Client: A tryptophan stands out on one strand of this site, with a phenylalanine and several methionines nearby. The target is a glyoxalase superfamily enzyme, possibly 3-demethylubiquinone-9 3-methyltransferase, or perhaps one domain of it.

Target sequence: MQKITPFLWFDDNAEEAVAFYRTLFKDSCVDSVMPGSGGKAMGLSFTLEGQSFMALNGGPVYQLTPAFSMYVNCETQEEVDRYWSALGEGGKEQRCGWLVDRFGLSWQIIPKSLSAMLQDSDCVRAARVMQAMMTMGRIDIAALQAAFDGA

The starting binder is a 94-residue minibinder: GDDDDDDDEEALERELQMAVLKRMQFIVDFIEDEYPDDEEIRRLAAEARRIMREIFDLMEDGDDDDDEVIRDLERRLSAVLQRLLRLRARRRRR

Backbone model:
């Protein structure tokens, strides 16, 4: 077990959420389940892409907020589109690569090239990329590249 | 030796159990504090605490034969907590 493990508070659908995430992140498993009554687990532990998590069905005492988010590094537009479409289904698409999925978990679906562009030492180029990104929900890499280049 | 993987899996299971039970203790305390004079909530909270204490005691013993007893207690705890959460929802609508 990692020294630090994110612990996610769901109302009553943690199992459904985790099963869904496993369809998207193939290097994944359910590590343990603490069973409950009525077909609902009390909690479970799971791993996505080498990161361990715990999840609780704790009722609406607490709610997930965008103050915590899952940052997904994407290599290609195809990856961006795939995660964005799947995670956004039934949820809320937001701006700048952000979305809240139908279980209340926030995600950032971000191509690696965006990070490089925003870190450019030329603040005019970085500002243009920022402006372009601010007009987006789902990130469009070609549009970011055009803004970076001054087009 | 070769049993290191089994020990790791058992340790992970216990960490999940402890983390979840600590949060269930928090939920019980939280709801009772919201409605300190509600007799039904108090009764359910007391039952949940008794079940949690029994689970903790069995886990301390470390006897593998207790695994099925612990699972049964966890199911009973889950049922009590679900009742407590439903009751809370009713009280919040009043």
């Amino acid at each position: 077990m990692q020294k630090i493990t994110p612990f996610l508070w769901f109302d009553d659908n943690a199992e459904e959420a985790v099963a869904f995430y496993r369809t998207l992140f193939k290097d994944s498993c359910v590590d343990s389940v603490m069973p409950g009554s009525g077909g609902k687990a009390m909690g479970l532990s799971f791993t996505l892409e080498g990161q361990s998590f715990m999840a609780l069905n704790g009722g609406p005492v607490y709610q997930l907020t965008p103050a915590f988010s899952m940052y997904v590094n994407c290599e290609t537009q195809e990856e961006v589109d795939r995660y964005w479409s799947a995670l956004g289904e039934g949820g809320k698409e937001q701006r700048c690569g952000w979305l809240v999925d139908r279980f209340g978990l926030s995600w950032q679906i971000i191509p690696k090239s965006l990070s490089a562009m925003l870190q450019d030492s030329d603040c005019v180029r970085a500002a243009r990329v920022m402006q372009a990104m601010m007009t987006m929900g789902r990130i469009d890499i070609a549009a970011l590249q055009a803004a970076f280049d001054g087009a | 030796g070769d049993d290191d993987d089994d020990d790791d899996e058992e340790a992970l299971e216990r960490e999940l159990q402890m983390a979840v039970l600590k949060r269930m203790q928090f939920i019980v305390d939280f709801i009772e504090d919201e409605y300190p004079d509600d007799e039904e909530i108090r009764r359910l909270a007391a039952e949940a605490r008794r079940i949690m204490r029994e689970i903790f005691d069995l886990m301390e013993d470390g006897d593998d034969d207790d695994d099925e007893v612990i699972r049964d207690l966890e199911r009973r705890l889950s049922a009590v907590l679900q009742r407590l959460l439903r009751l809370r929802a009713r009280r919040r609508r009043r």

How do they meet?

Consultant: Every structure and outcome here is a computed prediction, with nothing measured. The binder's first helix lies across the target's Phe7, Trp9, Met34 and Met42. Its third follows the target's Gly36 and Ser37 toward the loop holding Val61. Mutations are always in the binder, and the residues they touch are the target's. Each trial is compared with the reference, the best design so far.

Client: The first trial makes valine 20 to lysine, phenylalanine 26 to tyrosine, phenylalanine 30 to isoleucine and alanine 79 to glutamate. What happens?

Consultant: Val20 rests on Met34, Met42 and Leu56, Phe26 on Trp9 and Tyr62, and Phe30 on Val61, while Ala79's backbone hydrogen-bonds to Ser37. The variant ranks far lower, with no reliable placement. Burying lysine's charge in a greasy patch is one plausible cause.

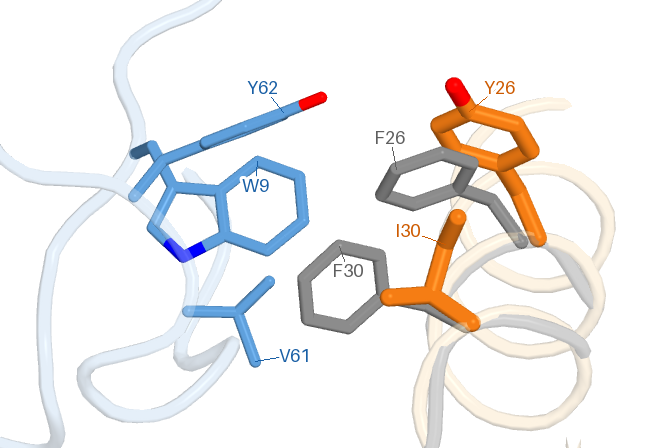
Phenylalanine 26 to tyrosine and phenylalanine 30 to isoleucine, overlaid on the earlier pose, with old side chains gray, new ones orange and target Trp9, Val61 and Tyr62 blue. Only one of the repeated predictions is pictured each time, with dashes for its possible hydrogen bonds; only those that persist from model to model count as bonds in the text.

Client: And isoleucine 27 to leucine with arginine 71 to aspartate?

Consultant: Ile27 contacts Trp9 and Gly58, and Arg71 grazes Pro35. This pair ranks far lower and yields no trustworthy pose. The contacts do not explain why.

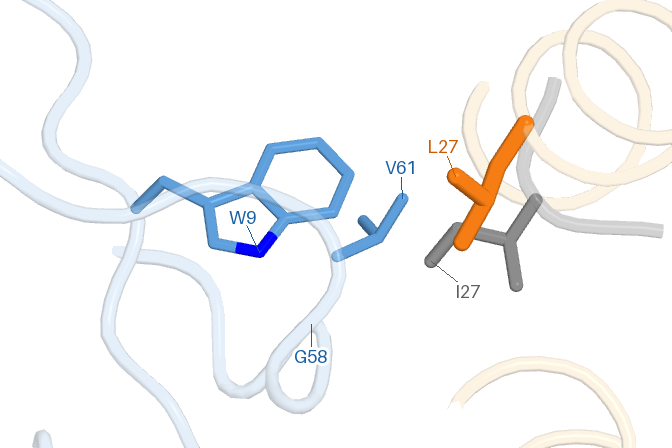
Isoleucine 27 to leucine beside target Trp9, Gly58 and Val61.

Client: What about glutamine 17 to phenylalanine, arginine 71 to aspartate and glutamate 74 to serine?

Consultant: Gln17 brushes Met34, Arg71 brushes Pro35, and Glu74 leans on Met34. The design ranks higher and becomes the reference. Phe17 and Ser74 both pack against Met34 and Pro35, and Ser74 hydrogen-bonds to Pro35's backbone. Asp71 and Arg75 also settle on that proline, although Arg23 loses Trp9 and Leu85 loosens from Gly59. Enclosing the proline probably helps, but no single mutation can take the credit.

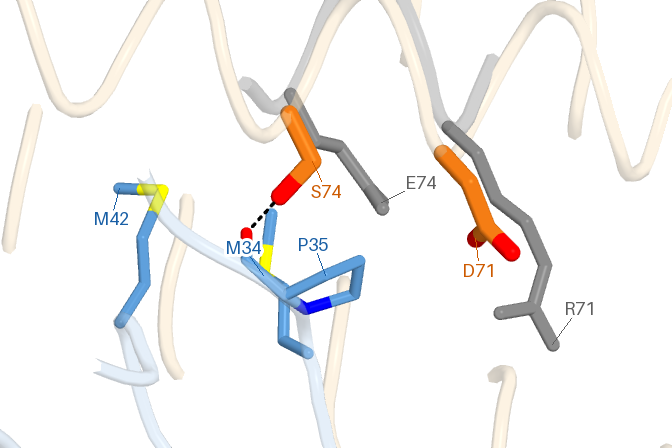
Glutamate 74 to serine and arginine 71 to aspartate near target Met34, Pro35 and Met42.

Client: How do glutamate 15 to valine and glutamine 82 to tyrosine fare?

Consultant: Glu15 lies against Met1, and Gln82 just reaches Ser37. The result ranks far lower, without a dependable pose. Valine is a poor helix former, and tyrosine may crowd the target's Ser37.

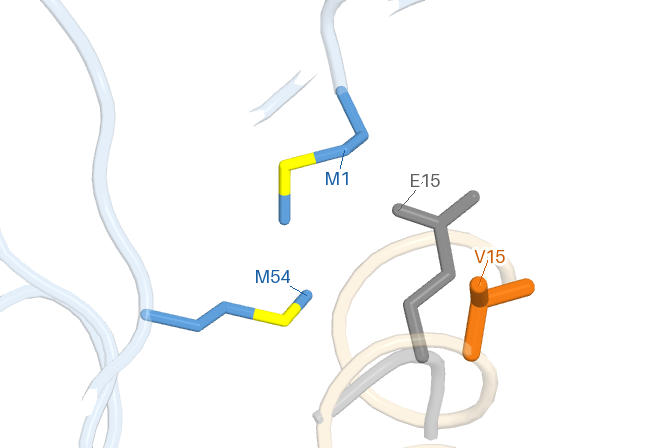
Glutamate 15 to valine, overlaid on the earlier pose, with target Met1 and Met54.

Client: Next come leucine 77 to alanine, serine 78 to glutamate and glutamine 82 to glycine.

Consultant: Leu77 covers Met42, and Gln82 skims Ser37. Ser78 nestles against Gly36, Ser37 and Met42, hydrogen-bonding to Ser37's backbone and side chain. These rank far lower, and the binder finds no clear position. Glutamate is probably too long for serine's niche, while alanine offers less packing and glycine can destabilize a helix.

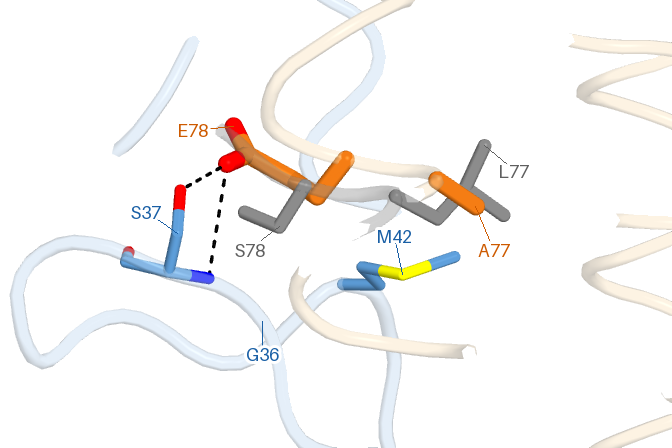
Serine 78 to glutamate and leucine 77 to alanine by target Gly36, Ser37 and Met42.

Client: Then glutamate 15 to arginine, methionine 24 to leucine, phenylalanine 30 to aspartate and arginine 76 to glutamate?

Consultant: Glu15 touches Met1, Met24 touches Met42, and Phe30 touches Val61. Arg76 has no steady partner. The combination ranks far lower. Arg15 adds Met54 and a hydrogen bond to Thr5, and Leu24 keeps Met42, but Asp30 lets go of the target and Phe26 loses Tyr62. Short, helix-unfriendly aspartate may unsettle that end.

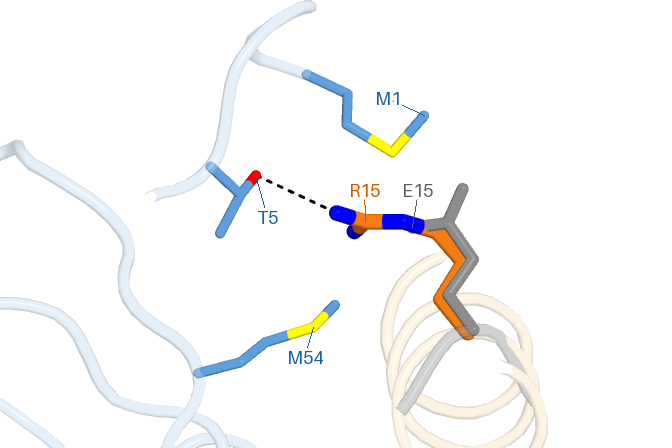
Glutamate 15 to arginine with target Met1, Thr5 and Met54.

Client: What of arginine 23 to lysine and arginine 75 to alanine?

Consultant: Arg23 lies on Phe7 and Leu56, and Arg75 on Pro35 and Gly36. The ranking is about level, so the reference stays. Lys23 keeps both partners, presumably through its similar hydrocarbon stem. Ala75 only skims the target, suggesting that arginine's packing there is dispensable.

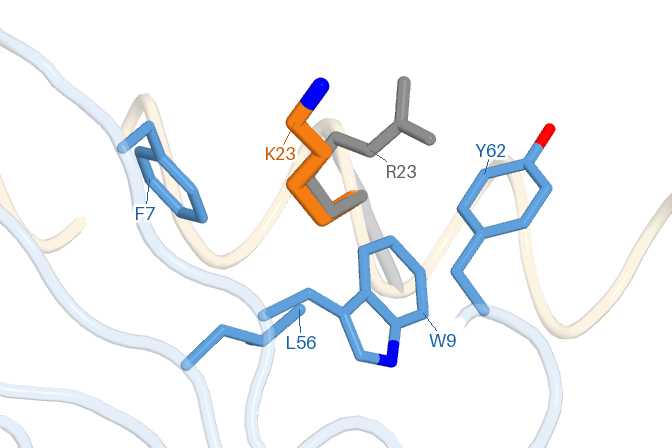
Arginine 23 to lysine among target Phe7, Trp9, Leu56 and Tyr62.

Client: Suppose we make leucine 12 to tryptophan, glutamate 15 to isoleucine and arginine 75 to isoleucine.

Consultant: Leu12 grazes Met1, Glu15 packs on it, and Arg75 meets Pro35 and Gly36. This ranks lower. Yet Trp12 spreads over Met1, Thr5, Ser45, Ser52 and Met54, hydrogen-bonding to Ser45, while Ile15 keeps Met1 and Ile75 adds Ser37. The extra contacts leave the drop unexplained, though branched isoleucines may suit these helices poorly.

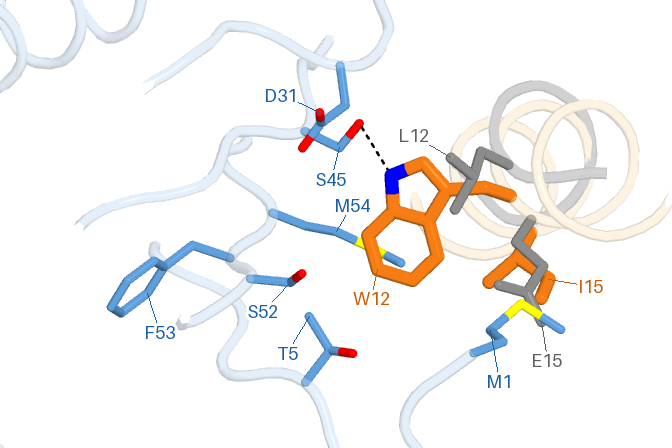
Leucine 12 to tryptophan and glutamate 15 to isoleucine near target Met1, Thr5, Ser45, Ser52 and Met54.

Client: And phenylalanine 17 to isoleucine, alanine 19 to tyrosine, valine 20 to tryptophan and leucine 85 to serine?

Consultant: Phe17 covers Met34 and Pro35, Ala19 faces Phe7, and Val20 sits on Met34 and Met42. Leu85 lightly touches Gly58, Gly59 and Val61. The variant ranks far lower, with no convincing pose. Large rings where small residues face the sheet probably push the helix away.

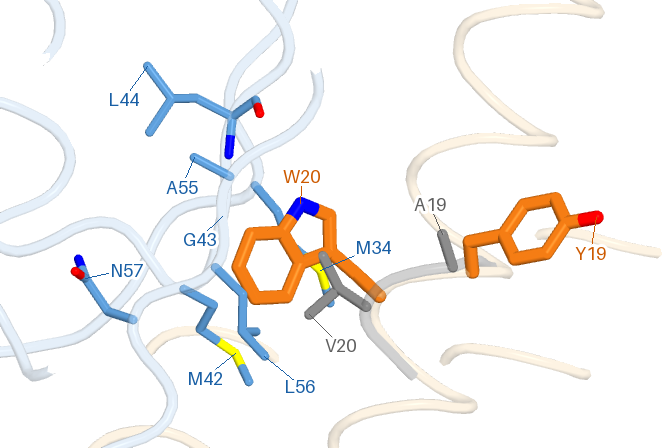
Valine 20 to tryptophan and alanine 19 to tyrosine, overlaid on the earlier pose, with target Met34, Met42 and Leu56.

Client: How about leucine 21 to phenylalanine, arginine 23 to methionine and serine 74 to glycine?

Consultant: Leu21 contacts Met34, and Arg23 contacts Phe7 and Leu56. Ser74 packs on Met34 and Pro35 and bonds to the proline's backbone. Together the mutations rank lower. Met23 keeps its partners and Leu85 regains Gly59, but Phe21 loses Met34, Gly74 loses the hydrogen bond, and Asp71 and Arg75 leave Pro35. That loosening is the likely cost.

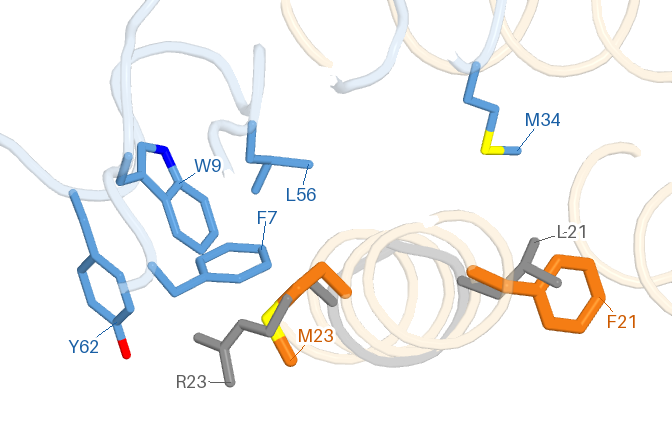
Arginine 23 to methionine and leucine 21 to phenylalanine with target Phe7, Met34 and Leu56.

Client: Now take leucine 12 to methionine, leucine 16 to methionine, arginine 23 to tyrosine and leucine 77 to isoleucine.

Consultant: Leu12 brushes Met1, and Leu16 fits among Ser32, Val33, Gly43, Leu44 and Met54. Arg23 meets Phe7 and Leu56, and Leu77 meets Met42. The set ranks far lower. Met12 packs on Met1, Met16 adds Met34 and Ser45, Tyr23 adds Trp9, and Ile77 keeps Met42. Ala19 loses Phe7, so the helix may shift, but the contacts hardly account for so large a fall.

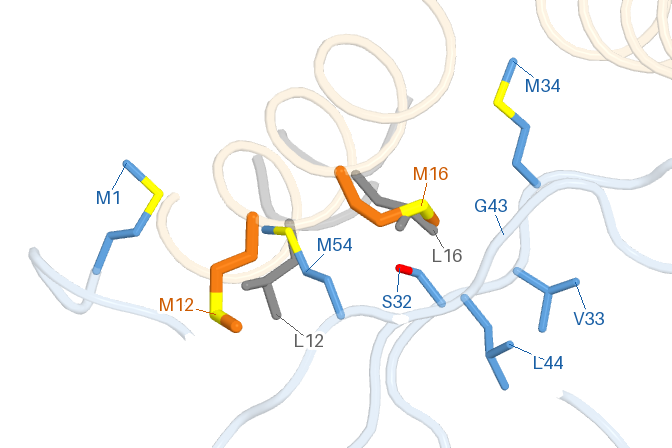
Leucine 16 to methionine and leucine 12 to methionine near target Met1, Ser32, Val33, Leu44 and Met54.

Client: What follows from glutamate 13 to arginine, methionine 24 to leucine, isoleucine 27 to leucine and arginine 88 to tryptophan?

Consultant: Glu13 grazes Ser32, Met24 lies on Met42, Ile27 lies on Trp9 and Gly58, and Arg88 skims Pro60 and Val61. This one ranks higher and is the new reference. Arg13 and Leu24 keep the old contacts, Leu27 bridges Trp9 and Val61, and Trp88 packs on Pro60 and Val61. Arg23 recovers Trp9 and Leu85 recovers Gly59, while Val20 loses Met42. Covering the nonpolar loop plausibly helps. Leu24, Leu27 and Asp71 all appear in earlier, lower-ranked variants, so context matters.

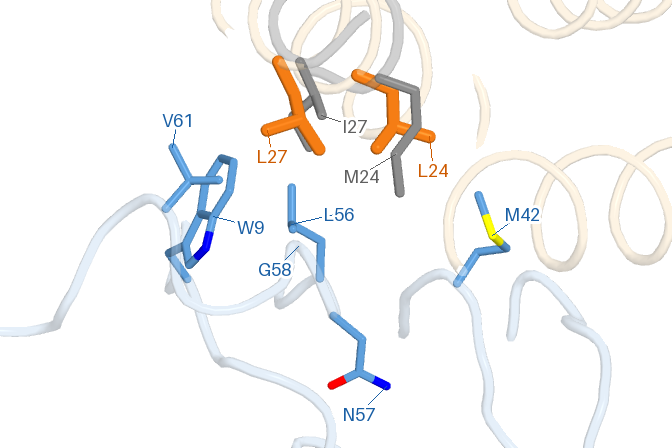
Isoleucine 27 to leucine and methionine 24 to leucine by target Trp9, Met42 and Val61.

Client: And phenylalanine 17 to glutamate with phenylalanine 30 to glutamate?

Consultant: Phe17 rests on Met34 and Pro35, and Phe30 on Val61. The rank hardly moves, and neither mutation is kept. Glu17 retains only Met34, while Glu30 trades Val61 for a hydrogen bond to Tyr62. Neither ring seems essential, and glutamate may reach a partner that aspartate at position 30 cannot.

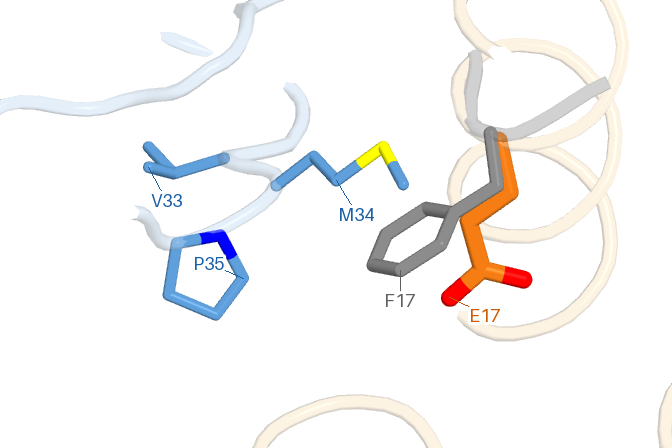
Phenylalanine 17 to glutamate beside target Val33, Met34 and Pro35.

Client: What about leucine 27 to alanine, glutamine 82 to lysine and leucine 85 to asparagine?

Consultant: Leu27 spans Trp9 and Val61, Gln82 bonds to Ser37's backbone, and Leu85 touches Gly59. They rank about the same, leaving the reference in place. Ala27 keeps only Trp9, but Ile31 picks up Val61. Lys82 bonds to Ser37's backbone and side chain, and Asn85 bonds to Gly58's backbone and packs on Pro60. Gains and losses may cancel.

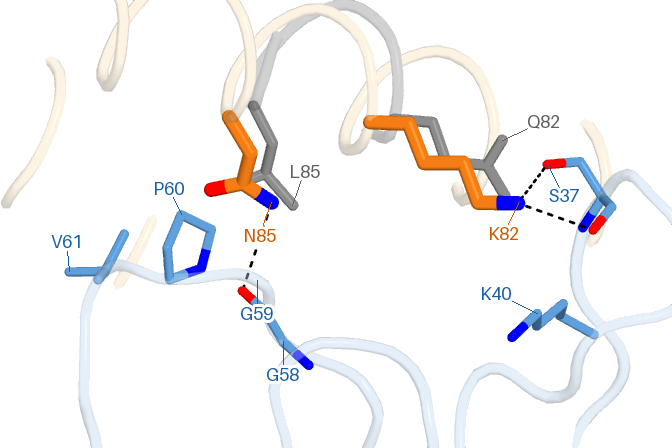
Leucine 85 to asparagine and glutamine 82 to lysine with target Ser37, Gly58 and Pro60.

Client: And leucine 12 to alanine with glutamate 68 to alanine?

Consultant: Leu12 leans on Met1, and Glu68 makes no lasting contact. The ranking is essentially unchanged, so both are left behind. Ala12 merely brushes Ser32, and Ala68 stays clear of the target. Both positions look peripheral.

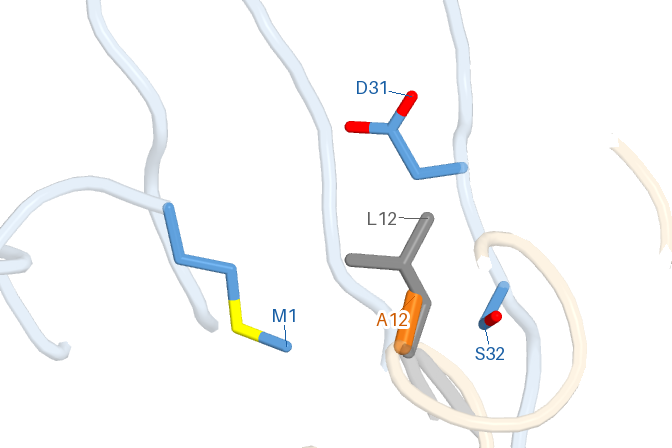
Leucine 12 to alanine near target Met1, Asp31 and Ser32.

Client: How do arginine 13 to valine, glutamine 82 to glutamate and leucine 85 to glutamate do?

Consultant: Arg13 skims Ser32, Gln82 bonds to Ser37's backbone, and Leu85 meets Gly59. The design ranks far lower and has no credible pose. Unlike glutamine or lysine, charged glutamate cannot donate a hydrogen bond, so it probably sits badly against backbone carbonyls.

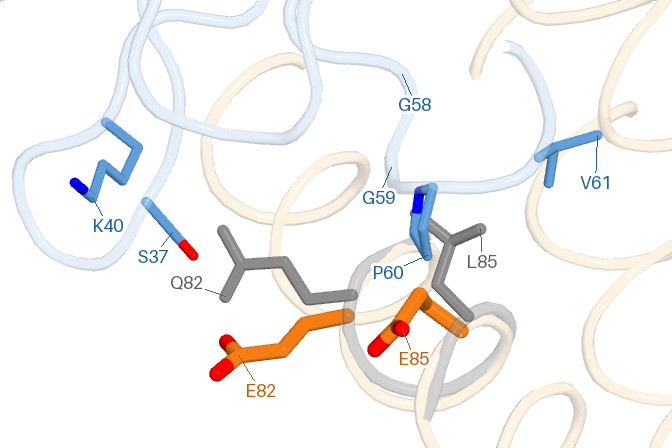
Leucine 85 to glutamate and glutamine 82 to glutamate, overlaid on the earlier pose, with target Ser37, Gly58 and Gly59.

Client: What about phenylalanine 26 to leucine with leucine 85 to asparagine?

Consultant: Phe26 now has no steady partner, and Leu85 touches Gly59. The pair ranks higher and takes over as the reference. Leu26 also stays off the target, while Asn85 again bonds to Gly58's backbone and packs on Pro60. Ile31 gains Val61, and Val20 replaces Ala19 on Phe7. An amide suits exposed backbone, but Asn85 also appears in a level trial, so its share of the gain is uncertain.

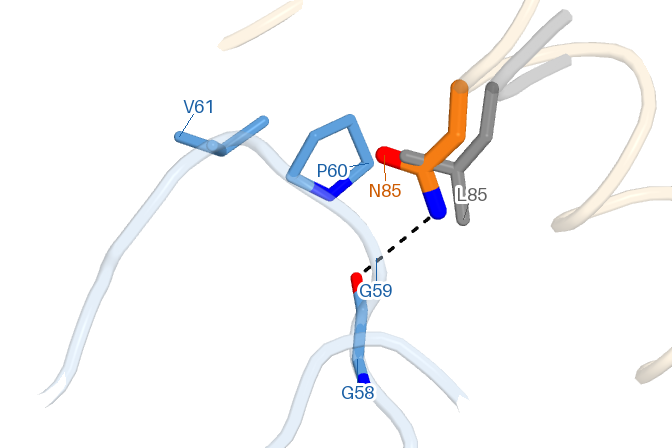
Leucine 85 to asparagine along target Gly58, Gly59, Pro60 and Val61.

Client: And glutamate 15 to arginine, arginine 23 to alanine and aspartate 61 to glutamine?

Consultant: Glu15 touches Met1, and Arg23 reaches Phe7, Trp9, Leu56 and Tyr62. The binder's Asp61, in the middle helix, has no steady contact. The variant ranks about equal, and the reference stands. Arg15 adds Met54, Ala23 keeps only Phe7, and Gln61 stays clear. Arg23's broad reach seems less important than it looks, unless the other changes compensate.

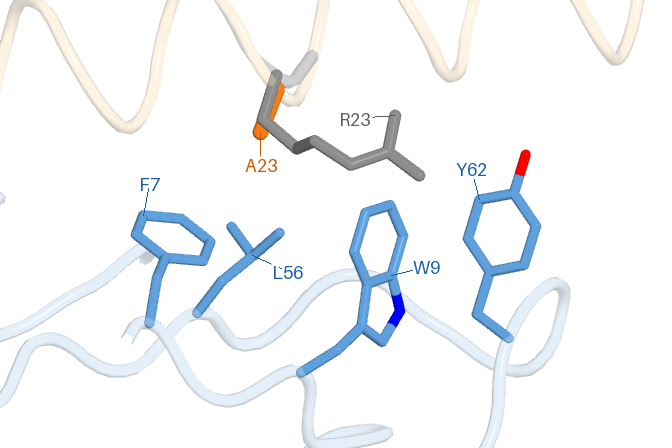
Arginine 23 to alanine with target Phe7, Trp9, Leu56 and Tyr62.

Client: Which design comes out best overall?

Consultant: The one carrying Arg13, Phe17, Leu24, Leu26, Leu27, Asp71, Ser74, Asn85 and Trp88. It ranks far higher than the start, with a confidently predicted interface.

Final sequence: GDDDDDDDEEALRRELFMAVLKRLQLLVDFIEDEYPDDEEIRRLAAEARRIMREIFDLMEDGDDDDDEVIDDLSRRLSAVLQRLNRLWARRRRR

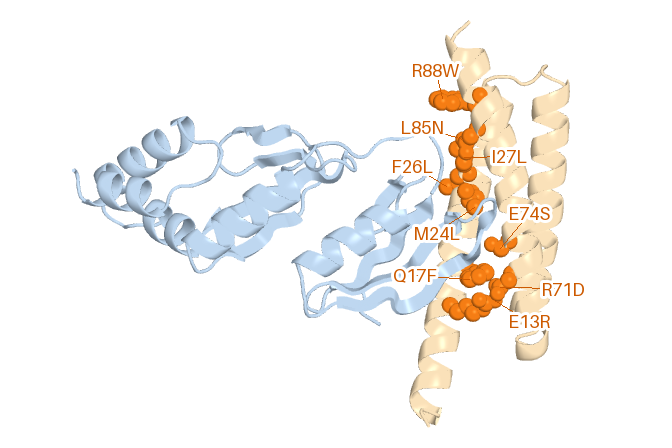
The final complex, with the target pale blue, the binder pale orange and side chains that differ from the start as orange spheres.

Client: So what does this target want?

Consultant: The predictions favor compact nonpolar side chains against its sheet: the binder's Leu16, Ala19, Val20 and Leu21 over the target's Phe7, Met34, Leu44 and Met54, with the binder's Leu77 and Leu81 on its Met42. Along the target's exposed backbone they favor hydrogen-bond donors: small serines at binder positions 74 and 78 for Pro35 and Ser37, glutamine or lysine at 82, and asparagine at 85 for Gly58. The binder's Leu27, Ile31 and Trp88 supply nonpolar cover for the target's Trp9, Pro60 and Val61. Binder positions 12, 17, 23 and 75 accept some very different residues.

The predictions disfavor bulk at binder positions 19 and 20, charge at 20, glutamate at 78, 82 or 85, and glycine at 74 or 82. Since mutations always come in groups, these are inferences, and added contacts alone do not promise a higher rank.